The target was KDA68_10360, a UPF0235 protein from a Planctomycetaceae bacterium. Its site spanned a helical surface and the neighbouring loops, where charged and nonpolar side chains lay close together. The binder was an antibody Fv. All structures and effects on binding described here were computed, and none was measured.

Target sequence: MSDLPPYLEAHPDGVLVTVQARAGGSRNAITETQGDALKMMVTQVPEKGKANKVLCEVLARGLGLRKSQVELISGETSPRKKFLIRGTTVDELALRLASN

Starting binder: VH: EVQLLESGGGLVQPGGSLRLSCAASGFNIIDEWMMWVRQAPGKGLEWVSGIAFFNSFAVYADSVKGRFTISRDNSKNTLYLQMNSLRAEDTAVYYCAYDPLVFIDGGEPDIWGQGTMVTVSS VL: DIQMTQSPSTLSASVGDRVTITCRASQSIDDDLAWYQQKPGKAPKLLIYKADNLASGVPSRFSGSGSGTEFTLTISSLQPDDFATYYCQQDEYGITFGQGTKVEIK

Co-folded model of the target and the binder:
């Protein structure tokens, strides 16, 4: 029916999202939804998970989710990260990412 | 100078409708998680609705879901709350605001409007 | 759903008193808690964000502490301008406010 982003994967507890992140950027944003990863930017520098917490907040408030739904699963020290978003489906999340 | 100014409140009968507006100046509402919060006379604060900043996806408190619609017009930098099927318990001052717990870096002051009163009464 | 419970509901105090207000969350909210001050007929004003960070322009007699489920707002020496109602807010599980604490002159 719809072309689903390749960076969304079904998971028993929700959806895995592959993110390419840039810390220390000019703004907190979801910057690109096309490609093999969801591209994101945060103004926080990489420091003991501070950038990772801001990335969770950007995902949550950018897409209209609760902060508690979003958990970093892997890539704590890597710009390429996987997040688990609970309480949603691939189809639902794809619609939120396409709402432009 | 950053400001939010609500308007559109008034007296309405049960079952009626109102549309609230929140004009923003000094920042772009597309960059913020905007919300409506209400306060019944003599009561505490109650979150009503919010709108996602990346998309315009709306979230609602259970008490208003299906009756209220949040939206925005980015070209007018204005947030809206369409309130339908109004009930007496919807009587409150309605504030527009953004959530200070998102993207706060260095203690930026929060922004609330001064509120607009909605009275739902026969 | 998360409940935020403030205590006390009402507090009588004199100028110069140390005032402490508690907010409890029904589940852990990490440090995602804000405190607001509200005077009659006015919008709420942010005092504390992320549990213990003082907002810009807020006097240093205000402080916040706590994490997880229990949080405290302290006014070290109450001033006439501080008689108001105080609310806590969380945003980890949606957005929820406490019921409020009214600080009245003794």
């Amino acid at each position: 029916m719809s072309d689903l982003p390749p960076y969304l994967e079904a998971h028993p507890d929700g959806v895995l999202v592959t993110v390419q992140a840039r810390a220390g950027g000019s703004r907190n944003a979801i910057t690109e939804t096309q490609g093999d990863a969801l591209k994101m930017m945060v103004t926080q520098v990489p420091e003991k998970g501070k950038a990772n917490k801001v990335l969770c907040e950007v995902l949550a408030r950018g897409l209209g989710l609760r902060k508690s739904q979003v958990e970093l699963i892997s890539g704590e020290t890597s710009p390429r990260k996987k997040f688990l978003i609970r309480g949603t489906t691939v189809d639902e999340l794809a619609l939120r990412l396409a709402s432009n | 100078e950053v400001q939010l100014l609500e308007s559109g409140g008034g007296l309405v009968q049960p079952g009626g409708s109102l549309r609230l507006s929140c004009a923003a100046s000094g920042f772009n509402i597309i960059d913020e998680w905007m919300m409506w919060v209400r306060q019944a006379p003599g009561k505490g604060l109650e979150w009503v609705s919010g709108i996602a900043f990346f998309n315009s996806f709306a979230v609602y408190a259970d008490s208003v879901k299906g009756r209220f619609t949040i939206s925005r017009d980015n070209s007018k930098n204005t947030l809206y709350l369409q309130m339908n099927s109004l009930r007496a318990e919807d009587t409150a001052v309605y504030y527009c605001a953004y959530d200070p717990l998102v993207f706060i870096d260095g203690g930026e002051p929060d922004i609330w409007g001064q509120g607009t009163m909605v009275t739902v009464s026969s | 759903d998360i409940q935020m419970t403030q205590s006390p509901s009402t507090l009588s105090a004199s100028v110069g008193d140390r005032v402490t207000i508690t907010c409890r969350a029904s589940q852990s909210i990490d440090d995602d808690l804000a405190w607001y001050q509200q005077k009659p007929g006015k919008a709420p004003k942010l005092l504390i964000y992320k549990a213990d960070n003082l907002a810009s322009g807020v006097p240093s007699r205000f402080s916040g502490s706590g994490s997880g489920t229990e949080f405290t707002l302290t006014i070290s020496s109450l001033q006439p301008d501080d008689f108001a109602t105080y609310y806590c807010q969380q945003d980890e599980y949606g957005i929820t406010f406490g019921q409020g604490t009214k600080v009245e002159i003794k």

Positions are numbered sequentially along each chain, without an antibody numbering scheme. Binder residues are marked heavy or light, and all others belong to the target. Each variant was made from, and compared with, the best design so far, called the template.

In our computational screen, F to K at heavy position 53 was predicted to weaken binding greatly. The phenylalanine, in CDR-H2, had rested against target V58, R61 and G62, with a backbone hydrogen bond to R61. The variant could not be placed reliably on the target. Lysine probably covered this patch poorly and brought a positive charge too close to R61.

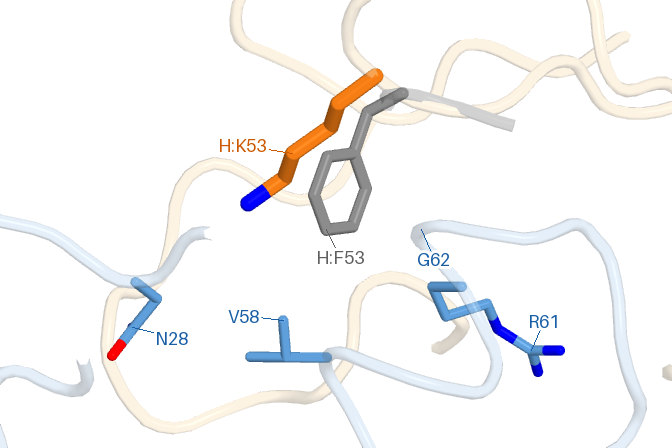
F to K at heavy position 53, laid onto the template's pose near target V58, R61 and G62, with the old side chain gray, the new one orange and target residues blue. These views use one predicted model apiece and draw its polar contacts as dashes; the discussion ignores those that don't recur across predictions.

The variant with F to S at heavy position 57 showed essentially unchanged predicted binding. The ring had leaned on target R96, whereas serine only grazed R96 and L63. That aromatic contact apparently contributed little.

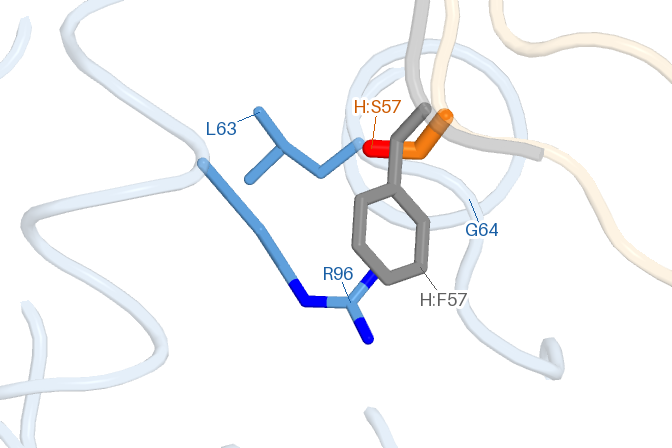
F to S at heavy position 57, beside target L63, G64 and R96.

Predicted effect on affinity, A to E at heavy position 52: strongly detrimental. The alanine methyl had sat against target L63, and with glutamate no dependable binding mode emerged. A long, charged side chain was probably hard to accommodate against this leucine.

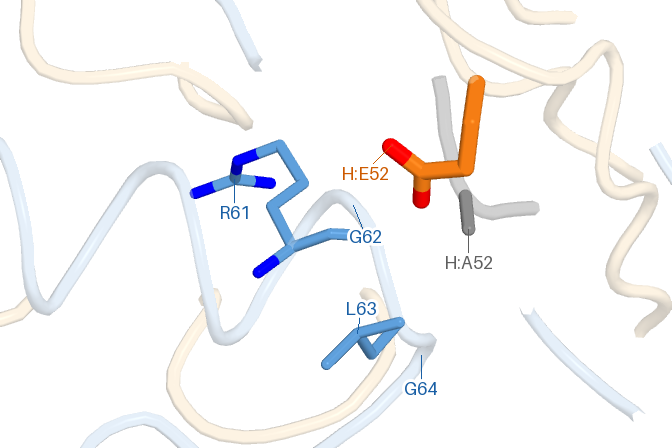
A to E at heavy position 52, beside target R61, G62, L63 and G64.

The variant with N to D at heavy position 55 was predicted to lose much of its affinity, and its placement became uncertain. Asparagine had touched target S99 and hydrogen-bonded to the backbone of R96. Aspartate is similar in shape but cannot donate a hydrogen bond, so it may have left a negative charge facing a backbone carbonyl.

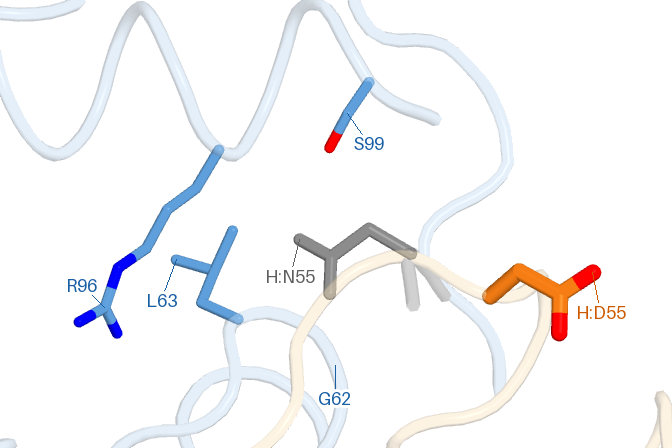
N to D at heavy position 55, near target L63, R96 and S99.

Changing F to Y at heavy position 54 was predicted to leave binding about the same. Both rings nestled among target I30, T33, G62, L63 and L97 and shared a backbone hydrogen bond with G62. Tyrosine added hydrogen bonds to T33 and N100, but bonds from heavy L101 to K67 and light D91 to R61 disappeared, perhaps offsetting the gain.

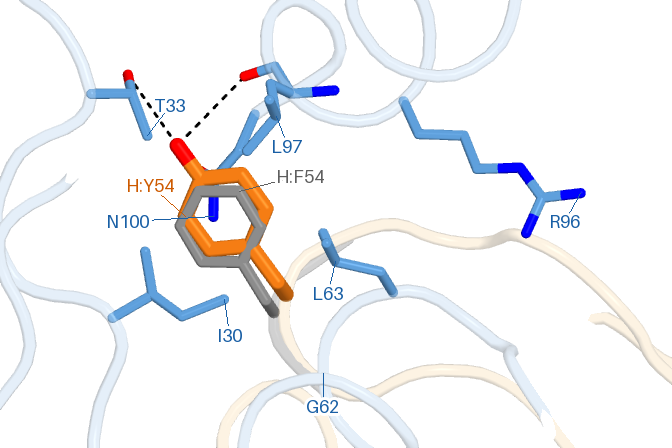
F to Y at heavy position 54, among target I30, T33, G62, L63, L97 and N100.

The variant with Y to I at light position 93 showed little difference in modelled binding. This CDR-L3 tyrosine had lain against target S68, while isoleucine merely brushed S68 and R66. The ring seemed dispensable beside these polar residues.

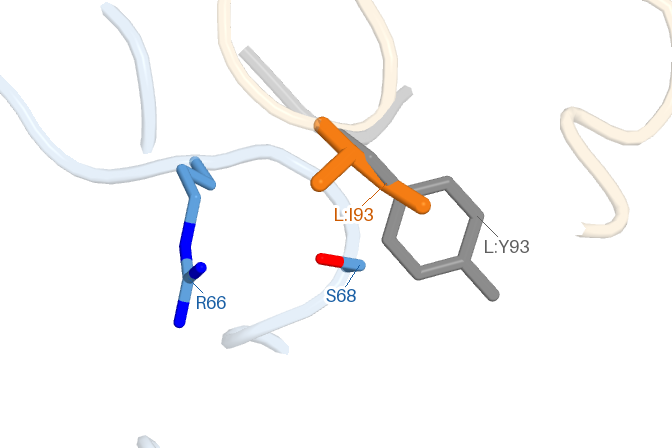
Y to I at light position 93, beside target R66 and S68.

Effect on affinity, Y to F at light position 93: essentially none expected. Phenylalanine kept the contact with target S68, suggesting that the tyrosine hydroxyl had added little.

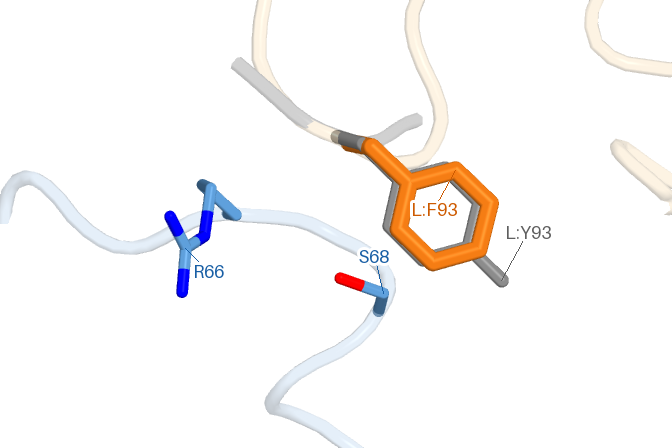
Y to F at light position 93, beside target R66 and S68.

The variant combining F to S at heavy position 53 with N to D at heavy position 55 lost affinity sharply in the prediction. No trustworthy complex remained. The changes removed the ring over target V58, R61 and G62 and the amide bonded to R96. Since the aspartate had been very damaging alone, the cost of serine could not be judged.

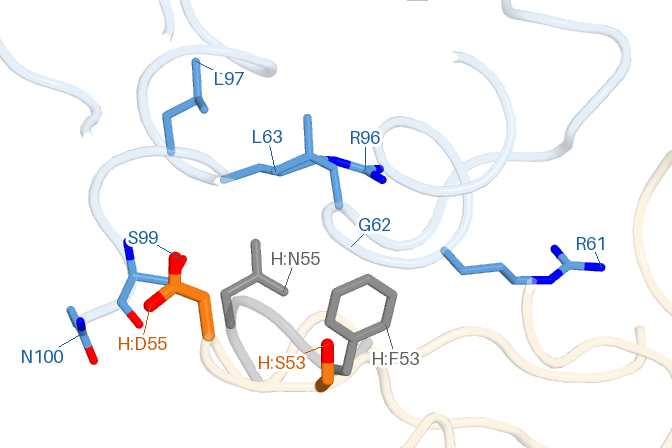
F to S and N to D at heavy positions 53 and 55, laid onto the template's pose near target R61, G62, R96 and S99.

In our screen, A to L at heavy position 52 together with D to G at light position 91 was predicted to weaken binding severely, leaving the orientation unresolved. Leucine may have been too bulky where alanine met target L63. Glycine removed a carboxylate that had formed salt bridges with R61 and K67. Either change, or both, could have been responsible.

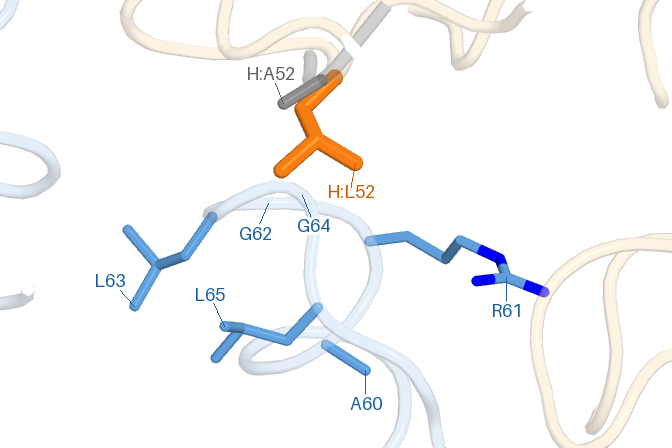
A to L at heavy position 52, laid onto the template's pose near target G62, L63 and G64.

The variant with F to L at heavy position 54 and G to S at light position 94 showed roughly the template's predicted binding. Leucine retained target I30, T33 and the backbone bond to G62, but no longer reached L63 or L97. Serine, like glycine, only skimmed R66. A new salt bridge between heavy E32 and target R27 may have compensated for the smaller hydrophobic contact.

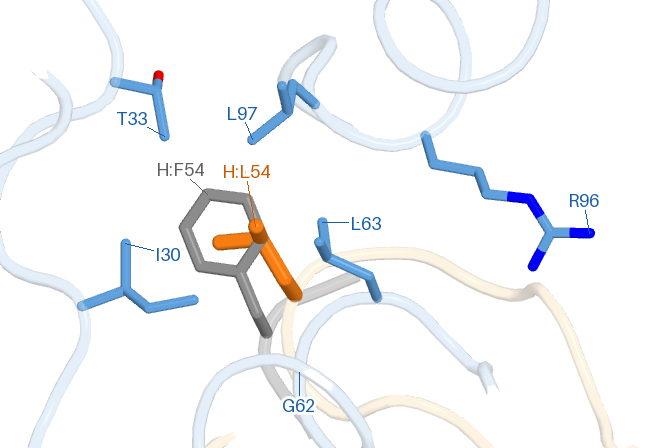
F to L at heavy position 54, near target I30, T33, G62, L63 and L97.

Effect on affinity, V to L at heavy position 102: little or none expected. The CDR-H3 valine had touched target R61, while the longer leucine made only glancing contact with R61 and E57. Extra hydrocarbon apparently offered nothing beside these charged residues.

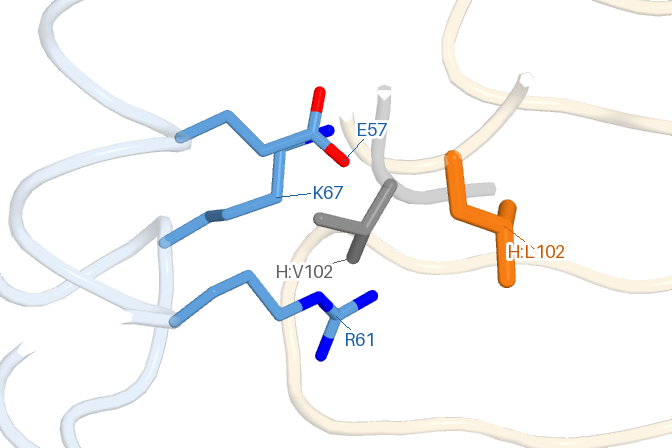
V to L at heavy position 102, near target E57, R61 and K67.

The variant with G to W at light position 94 was predicted to gain greatly in affinity. Glycine had scarcely reached target R61 and R66, but tryptophan lay along G64, L65 and R66. Its broad indole ring probably covered loop surface that glycine and serine were too small to use. This variant became the template.

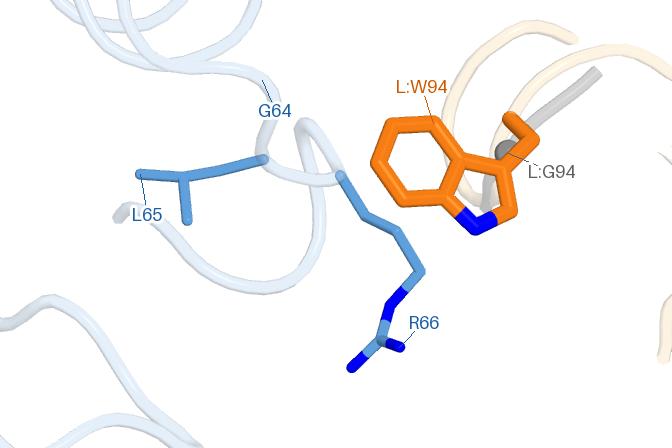
G to W at light position 94, beside target G64, L65 and R66.

Changing L to I at heavy position 101 was predicted to leave binding much as it was. In the new template, leucine only grazed target E57, and isoleucine just brushed E57 and N28. With so little contact, the branching of the side chain probably mattered little.

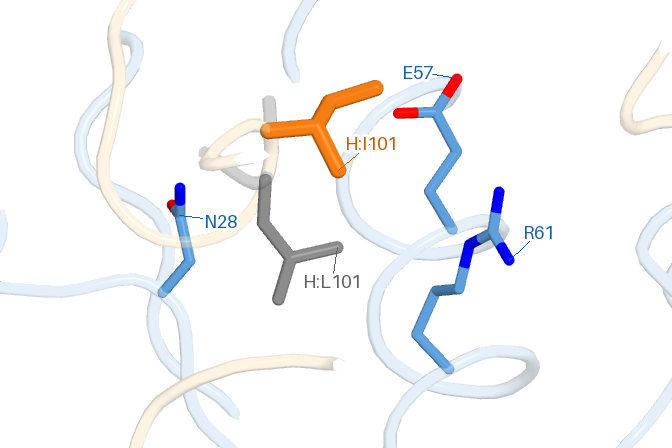
L to I at heavy position 101, near target N28, E57 and R61.

The variant with F to N at heavy position 54 and F to Y at heavy position 103 showed far poorer predicted binding. Asparagine gave up the ring's hydrophobic contacts, only skirting target I30 and T31, and tyrosine loosened the contact with N28. The binder shifted, pulling heavy A52 from L63 and heavy F53 from R61. A polar residue in the greasy recess around position 54 was a plausible cause, although neither change was tested alone.

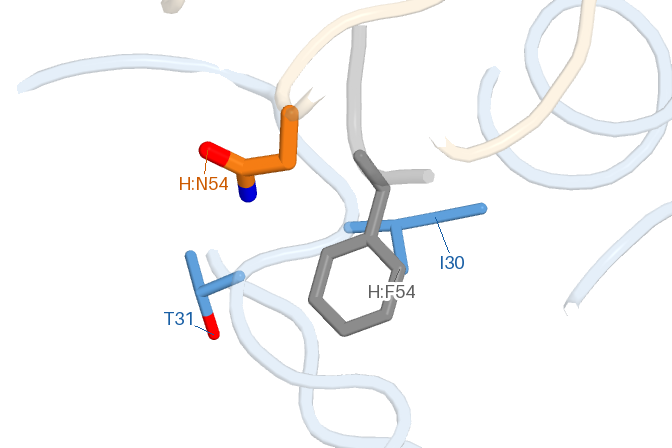
F to N at heavy position 54, with the old binder laid onto the new pose near target I30 and T31.

Effect on affinity, F to I at heavy position 54: no appreciable difference expected. Isoleucine lost the ring's contacts with target T33, L97 and N100 but kept I30, G62, L63 and the backbone bond to G62. The recess therefore seemed to need hydrophobic bulk more than aromaticity.

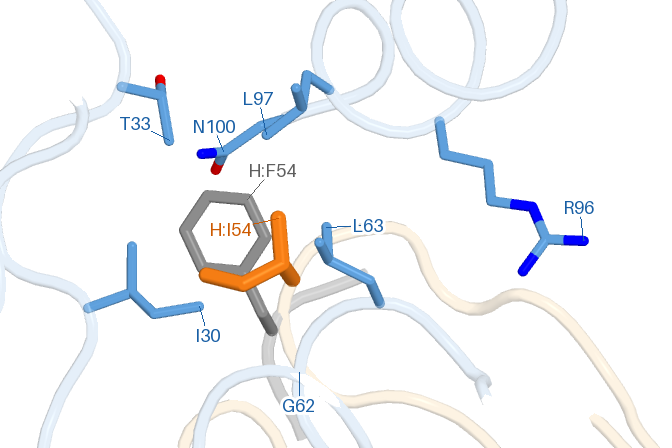
F to I at heavy position 54, among target I30, T33, G62, L63 and L97.

The variant with W to Y at heavy position 33 and F to I at heavy position 53 was predicted to lose affinity. Tyrosine, in CDR-H1, still met target R61 as tryptophan had. Isoleucine, however, left V58, R61 and G62 for A29, while heavy A52 parted from L63 and heavy F54 from G62. This suggested that the ring at position 53 helped seat CDR-H2, though the paired changes prevented firm attribution.

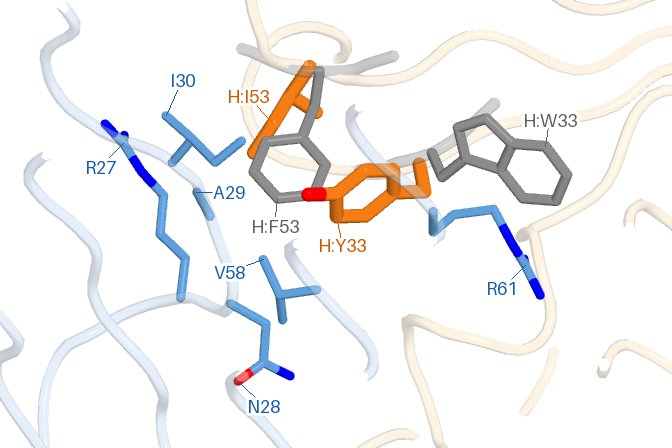
F to I and W to Y at heavy positions 53 and 33, with the old binder laid onto the new pose near target A29, V58 and R61.

In our screen, Y to E at light position 93 was predicted to strengthen binding. Where tyrosine had simply touched target S68, glutamate hydrogen-bonded to it and formed a salt bridge with R66. Complementary charge probably supplied what isoleucine and phenylalanine could not. This variant became the template.

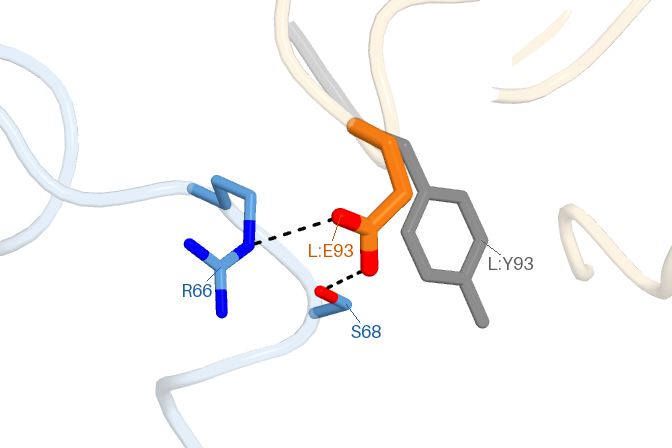
Y to E at light position 93, beside target R66 and S68.

The variant with W to F at heavy position 33 and V to G at heavy position 102 showed better predicted binding. Phenylalanine preserved the aromatic contact with target R61. Valine had by now only grazed N28 and T43, whereas the glycine backbone hydrogen-bonded to E57, and heavy L101 settled against that residue too. Glycine may have let CDR-H3 approach the helix more closely, but neither change could be credited separately. Both were kept.

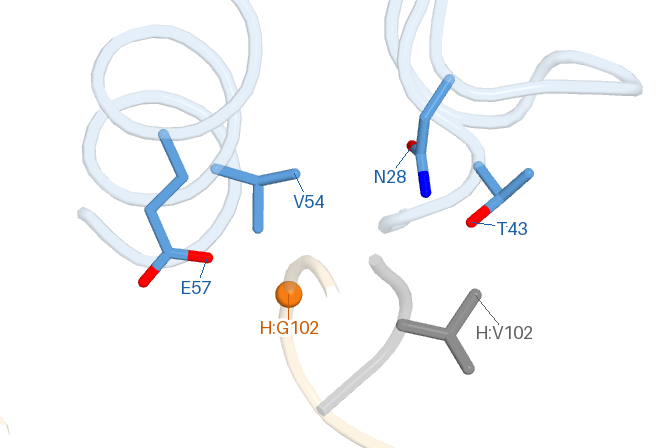
V to G at heavy position 102, near target N28, T43, V54 and E57.

This last variant was the best overall, with a confidently modelled interface and far stronger predicted binding than the starting design. It carried F33 and G102 in the heavy chain and E93 and W94 in the light chain.

Final binder: VH: EVQLLESGGGLVQPGGSLRLSCAASGFNIIDEFMMWVRQAPGKGLEWVSGIAFFNSFAVYADSVKGRFTISRDNSKNTLYLQMNSLRAEDTAVYYCAYDPLGFIDGGEPDIWGQGTMVTVSS VL: DIQMTQSPSTLSASVGDRVTITCRASQSIDDDLAWYQQKPGKAPKLLIYKADNLASGVPSRFSGSGSGTEFTLTISSLQPDDFATYYCQQDEEWITFGQGTKVEIK

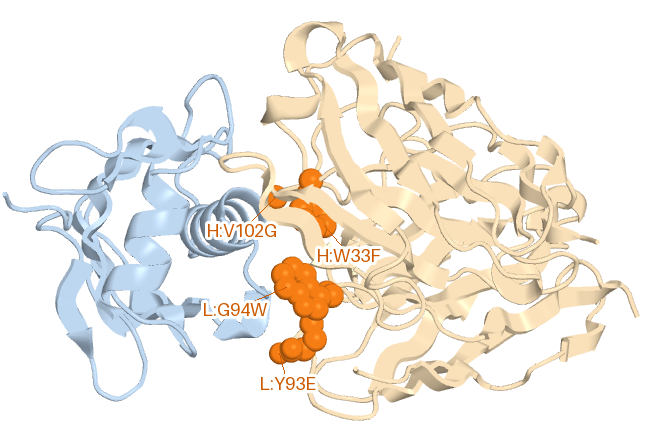
The final complex, with the target pale blue, the binder pale orange and side chains that differ from the start shown as orange spheres.

Against this target, the predictions favored a closely fitted CDR-H2: a small residue at heavy 52 against L63, phenylalanine at heavy 53 over V58, R61 and G62, a sizeable hydrophobic residue at heavy 54 near I30, and asparagine at heavy 55 to bond with the R96 backbone. In CDR-L3 they favored tryptophan at light 94 along G64 to R66 and glutamate at light 93 facing R66 and S68. Phenylalanine at heavy 33 and glycine at heavy 102 were favored as a pair. Salt bridges from heavy D99 and light D91 to R61, and from light D31 and D32 to K53, were present in both the starting and final models, although none was tested alone.

Heavy 57 and 101 tolerated the changes tried. The things to avoid were charge at heavy 52, 53 or 55 and, less certainly, a small polar residue at heavy 54. Although the site was rich in arginine and lysine, an added acid was predicted to help only where it paired with a basic side chain.